Tuning a minibinder against small nuclear ribonucleoprotein E

The starting design is a 91-residue minibinder that lays its first strand alongside a strand of the target, small nuclear ribonucleoprotein E, and rests its first helix on the neighbouring sheet surface. All structures and outcomes here are computed, and none has been checked by experiment.

Target sequence: MAYRGQGQKVQKNLIFRYLQNRSRIQVWLYEQVNMRIEGCIIGFDEYMNLVLDDAEEIHSKTKSRKQLGRIMLKGDNITLLQSVSN

Starting binder: SERLRELYSAAIEDMAELSKLRKPSDPPIHIIVLLRREELQAAIDFWKERLRKVPGQYVVKPFPIIDLKNARGELIFNLIFVRPKEPGDPN

Binder residues His30, Ile32 and Leu34 make backbone hydrogen bonds with target Ser83, Leu81 and Thr79, while the helix covers target Trp28 and Leu80. Each trial mutates the running best, and residues belong to the binder unless marked as the target's.

Could Glu6 to Leu, Phe63 to Arg and Pro64 to Asp together boost affinity for the target?

Result: Yes, predicted binding rises greatly, and this becomes the running best. Position 6 still only grazes target Val33, Arg63 gives up the phenylalanine's packing on target Leu14, and position 64 trades a faint touch on target Gln11 for one on target Tyr18. The benefit may be indirect, since Leu68 now meets target Met48 and Asn70 meets target Glu46 and Tyr47.

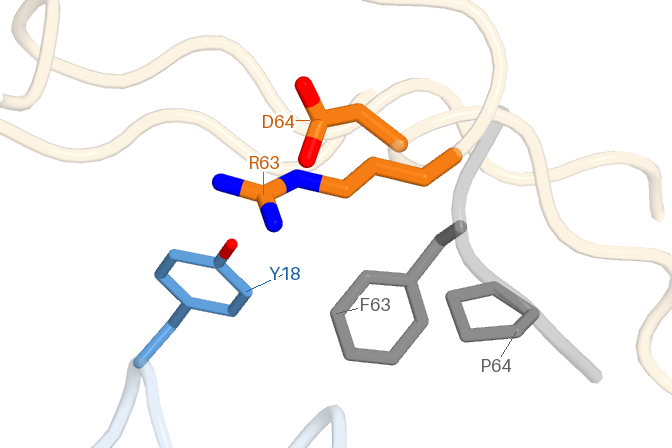
Phe63 to Arg and Pro64 to Asp near target Tyr18, with the old binder laid onto the new pose, old side chains gray, new ones orange and target residues blue. Throughout, dashed lines are the polar contacts of just the one model drawn; the text goes by what most predictions agree on, which may be fewer bonds.

How do His30 to Glu, Leu34 to Arg and Glu86 to Arg change binding?

Result: They erode predicted binding. Glu30 and Arg34 form salt bridges with target Arg17 and Asp76, respectively, and position 86 has no lasting contact either way. However, the binder shifts, position 34 leaves target Ile78, and Asn70 loses its new packing.

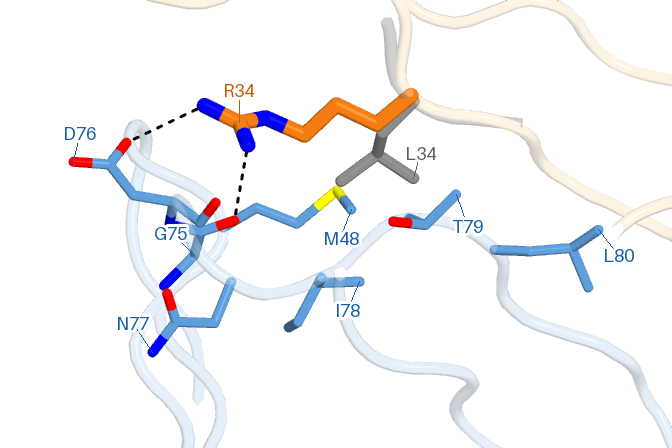
Leu34 to Arg among target Met48, Gly75, Asp76 and Ile78.

If you introduce His30 to Glu, Lys69 to Asn and Phe81 to Ile, does binding go down?

Result: Yes, it is predicted to drop sharply. Glu30 again pairs with target Arg17, but position 69 loses its backbone hydrogen bond to target Gln11. Where the Phe81 ring covers target Leu14, Ile15 and Tyr18, the smaller isoleucine reaches only the first, which may contribute.

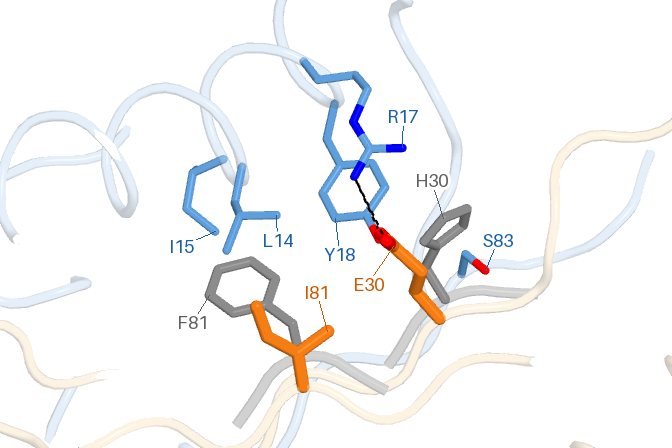
His30 to Glu and Phe81 to Ile with target Leu14, Ile15, Arg17 and Tyr18.

How do Ile29 to Thr, His30 to Glu and Glu86 to Arg alter the interaction?

Result: The modelled interaction is greatly diminished. In the running best, Ile29 brushes target Gln82 and Ser83, and His30 rests on target Tyr18. The variant cannot be placed reliably, so there are no new contacts to explain the loss.

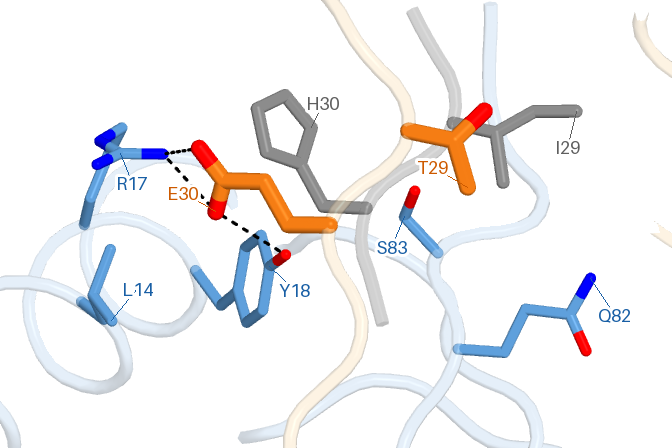
His30 to Glu and Ile29 to Thr near target Tyr18, Gln82 and Ser83.

Is His30 to Glu alone worth synthesizing if your goal is tighter binding?

Result: No, it is predicted to bind worse. Glutamate keeps the backbone bonds to target Ser83 and adds a salt bridge to target Arg17, but replaces ring packing on target Tyr18 with a hydrogen bond. Asn70 and Ala71 also let go of target Glu46. The added polar contacts apparently do not cover these losses.

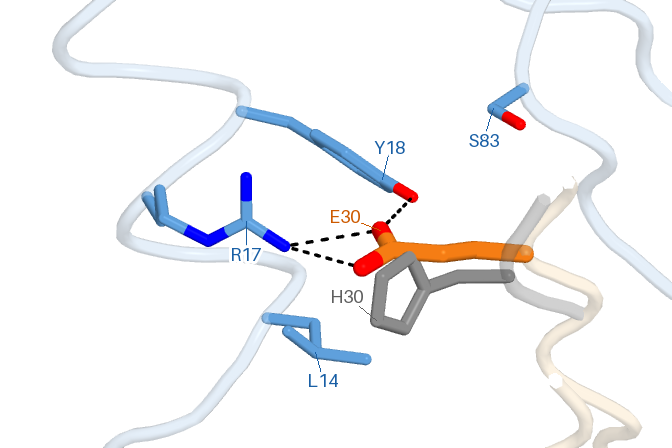
His30 to Glu beside target Arg17, Tyr18 and Ser83.

Could Leu34 to Arg by itself boost affinity?

Result: No, predicted binding falls steeply, and no dependable pose emerges. Leucine sits against target Met48 and Ile78, a greasy patch that probably suits a long, charged side chain poorly.

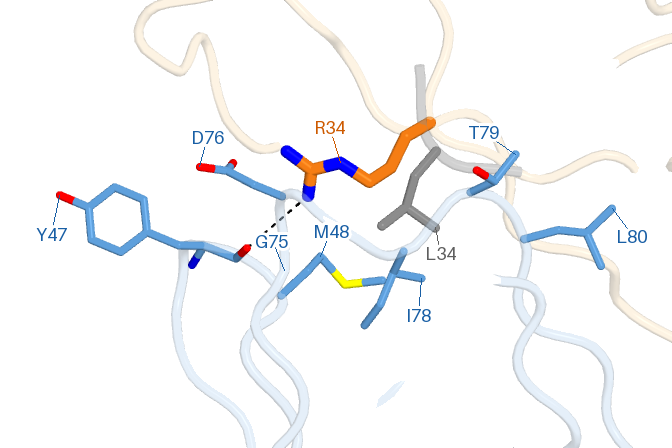
Leu34 to Arg with target Met48, Asp76, Ile78 and Thr79.

What do Leu7 to Met, Asp14 to Leu and Leu68 to His do to binding?

Result: They severely erode predicted binding. Beforehand, Leu7 touches target Val33 and Thr79, Asp14 pairs with target Arg36, and Leu68 lies against target Gln11 and Met48. The variant's placement is uncertain, and no single mutation can be blamed.

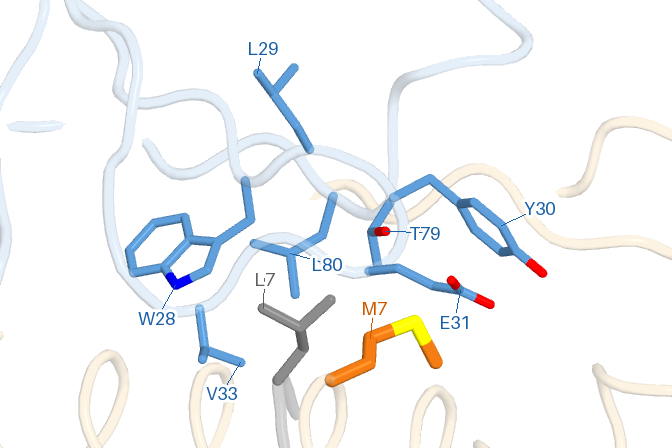
Leu7 to Met, laid onto the earlier design's pose, near target Trp28, Val33 and Thr79.

If you introduce Ile29 to Val and Lys69 to Tyr, does binding go down?

Result: No, it is predicted to go up, and both mutations join the running best. Val29, on the first strand, settles against target Gln82, which isoleucine only brushes, while Tyr69 loses the backbone bond to target Gln11. The binder shifts, bringing loop residue Lys85 onto target Glu46 and Tyr47. Either mutation, or both, could be responsible.

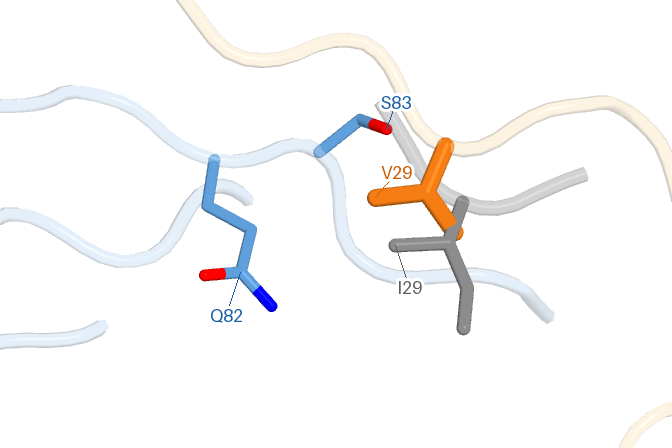
Ile29 to Val beside target Gln82 and Ser83.

How do His30 to Ile, Arg63 to Glu and Asp64 to Pro alter the interaction?

Result: The computed interaction is much diminished. Ile30 keeps the backbone bonds and gains packing on target Tyr18, but positions 63 and 64 lose touch with target Tyr3. As the binder moves, Val29 and Leu34 lose their packing on target Gln82 and Thr79, possibly loosening the paired strands.

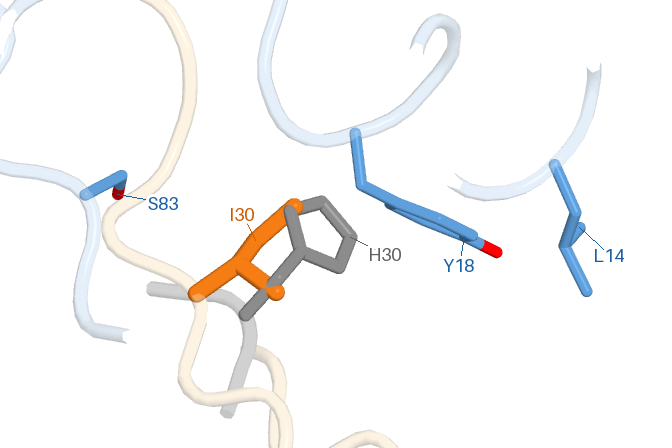
His30 to Ile with target Leu14, Tyr18 and Ser83.

Is the Asp14 to Val variant worth making for tighter binding?

Result: Yes, it is predicted to bind better and becomes the running best. This helix position gives up its salt bridge to target Arg36 but stays on target Trp28, whose broad ring may prefer a nonpolar neighbour. The pose adjusts, so that Arg3 hydrogen-bonds to target Tyr30 and the backbone of target Asp76, and Leu6 leans on that same tyrosine.

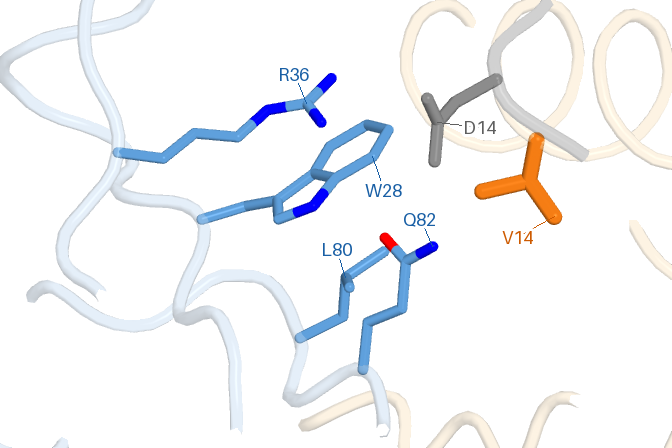
Asp14 to Val near target Trp28, Arg36 and Leu80.

Could Lys85 to Leu boost affinity?

Result: No, it is expected to reduce binding greatly, and the binder finds no reliable placement. Lys85 lies against target Glu46 and Tyr47 and shares a backbone hydrogen bond with the glutamate. Its positive charge may suit that acidic loop in a way leucine cannot.

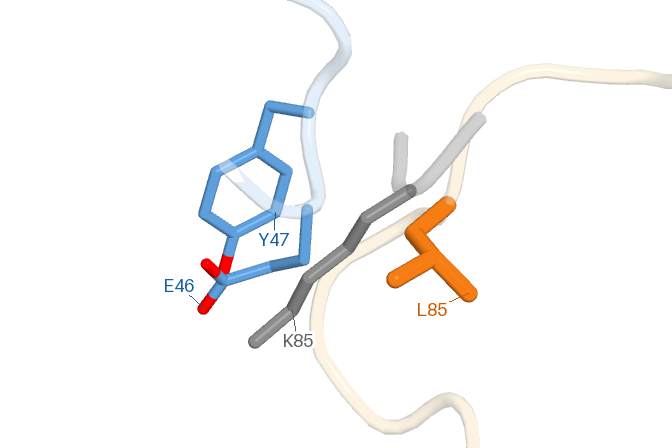
Lys85 to Leu beside target Glu46 and Tyr47.

How does changing Arg63 to Phe, the starting residue, affect binding?

Result: It strongly erodes predicted binding. Arginine only skims target Gln6 and Gly7, whereas phenylalanine packs against both, and Ile32 gains contact with target Ile15. The contacts do not explain this loss.

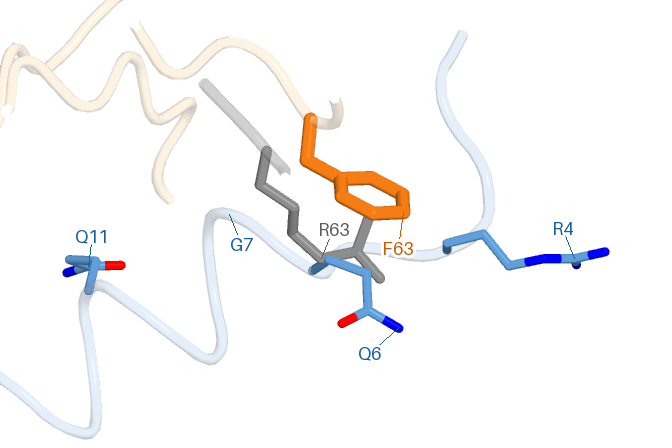
Arg63 to Phe near target Arg4, Gln6, Gly7 and Gln11.

If you introduce Arg63 to Thr, does binding go down?

Result: Yes, predicted binding drops a long way. Threonine loses even the light touch on target Gln6 and Gly7. So small a change hardly accounts for the outcome, though both single mutations suggest that arginine's charge or length matters in this loop.

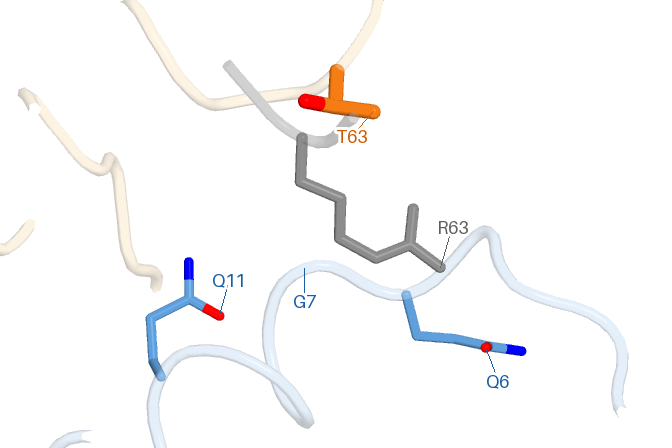
Arg63 to Thr near target Gln6, Gly7 and Gln11.

How do Ile31 to Glu, Arg63 to Leu and Lys85 to Glu alter the interaction?

Result: The predicted interaction is greatly diminished, with no trustworthy pose. Besides removing Arg63, the variant puts a charge where Ile31 meets target Leu80 and Gln82, and an acid where Lys85 meets target Glu46. Any of these could hurt.

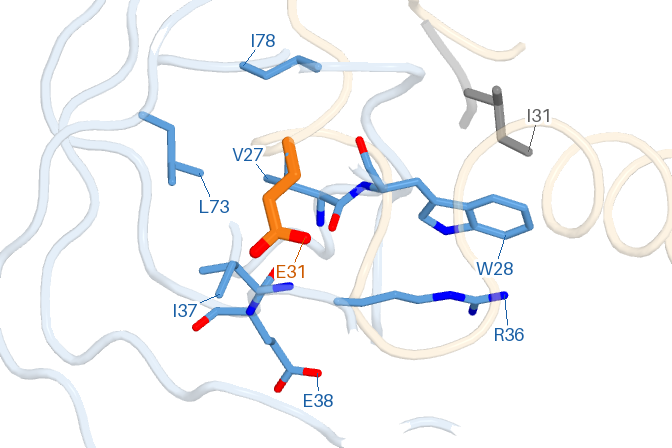
Ile31 to Glu, laid onto the earlier design's pose, with target Trp28, Arg36 and Ile78.

Is a variant with Leu6 to Lys, Ile31 to Lys and Arg63 to Leu worth synthesizing?

Result: No, it is expected to bind far worse, and its position on the target is unresolved. Lysines replace nonpolar side chains resting on target Tyr30 and Leu80. That is plausibly costly, but cannot be separated from the loss of Arg63.

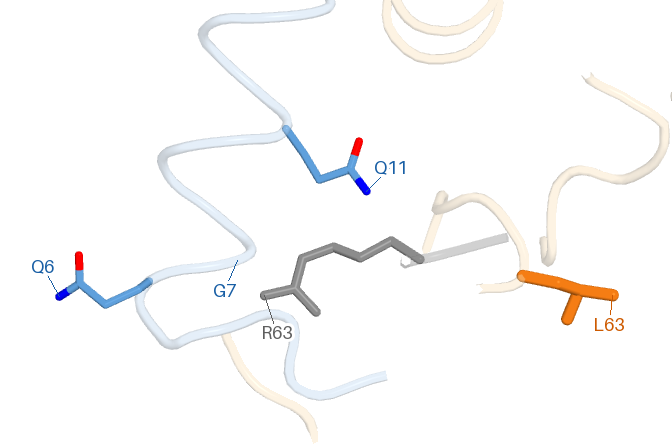
Arg63 to Leu, laid onto the earlier design's pose, near target Gln6, Gly7 and Gln11.

Could Ile31 to Leu with Asn78 to His boost affinity?

Result: No, modelled binding is much reduced. In a shifted pose, Leu31 keeps target Gln82 but loses target Leu80, while position 78 has no stable contact before or after. Isoleucine's branching may fit this strand better, although the trial does not isolate it.

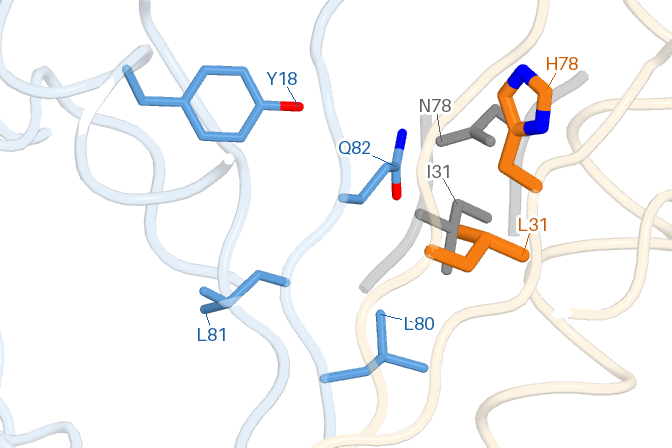
Ile31 to Leu and Asn78 to His with target Tyr18, Leu80, Leu81 and Gln82.

What does Arg3 to Ser do to binding?

Result: It erodes predicted binding severely. Serine appears too short for arginine's hydrogen bonds to target Tyr30 and Asp76, and merely grazes target Glu31 and Val33. Leu6 and Leu7 also slip off the tyrosine, suggesting that Arg3 anchors this end of the helix.

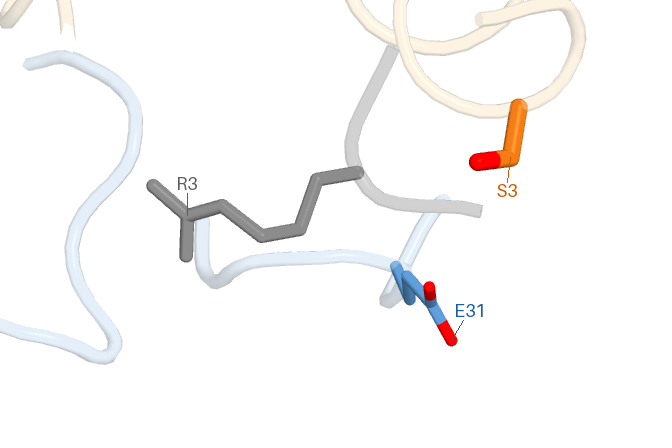
Arg3 to Ser near target Glu31, with the old binder laid onto the new pose.

If you introduce Ala10 to Ile, does binding go down?

Result: Yes, it is predicted to drop steeply. Both side chains touch target Trp28, but the bulkier one seems to displace the helix. Arg3 loses both hydrogen bonds and Leu7 leaves target Tyr30, and new salt bridges from Glu17 to target Arg36 and Lys63 apparently cannot compensate.

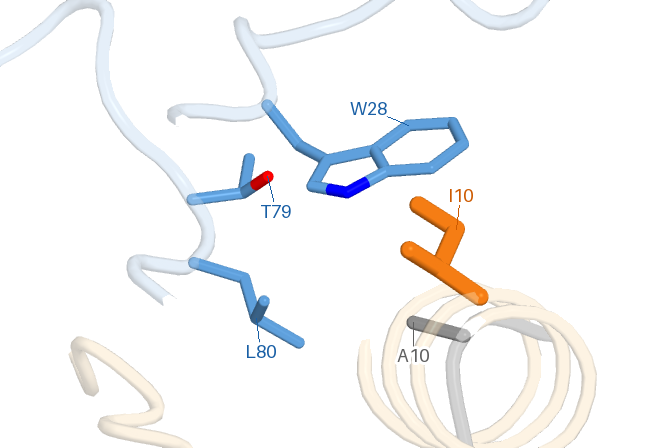
Ala10 to Ile beside target Trp28, Thr79 and Leu80.

The best design overall carries Glu6 to Leu, Asp14 to Val, Ile29 to Val, Phe63 to Arg, Pro64 to Asp and Lys69 to Tyr. It is predicted to bind far better than the start, through a confidently modelled interface.

Final binder: SERLRLLYSAAIEVMAELSKLRKPSDPPVHIIVLLRREELQAAIDFWKERLRKVPGQYVVKPRDIIDLYNARGELIFNLIFVRPKEPGDPN

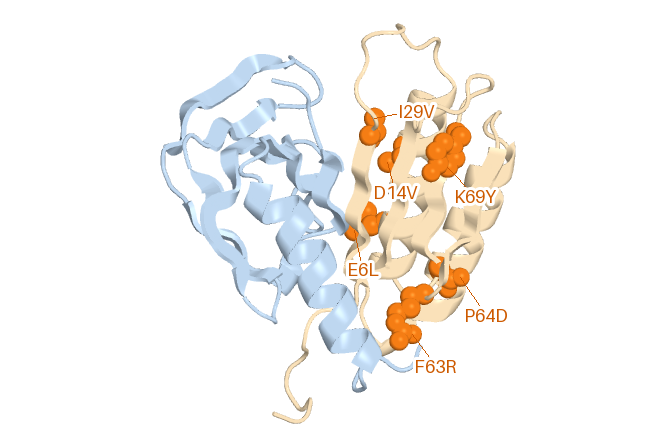
The final complex, with the target pale blue, the binder pale orange and side chains that differ from the start as orange spheres.

Against this target, the predictions favor a strand paired through its backbone with target Thr79, Leu81 and Ser83. It carries nonpolar side chains, with Ile31 on target Leu80, Ile32 on target Tyr18 and Leu81, and Leu34 on target Met48 and Ile78, and histidine is preferred to glutamate at position 30. On the helix, they favor a long hydrogen-bond donor, Arg3, beside target Tyr30, with a small Ala10 and a nonpolar Val14 over target Trp28. In the loops, they favor Lys85 against target Glu46 and Tyr47, and Arg63 for reasons the contacts leave open. They count against charges at the strand's nonpolar positions, bulk at position 10, and trading established packing for extra salt bridges.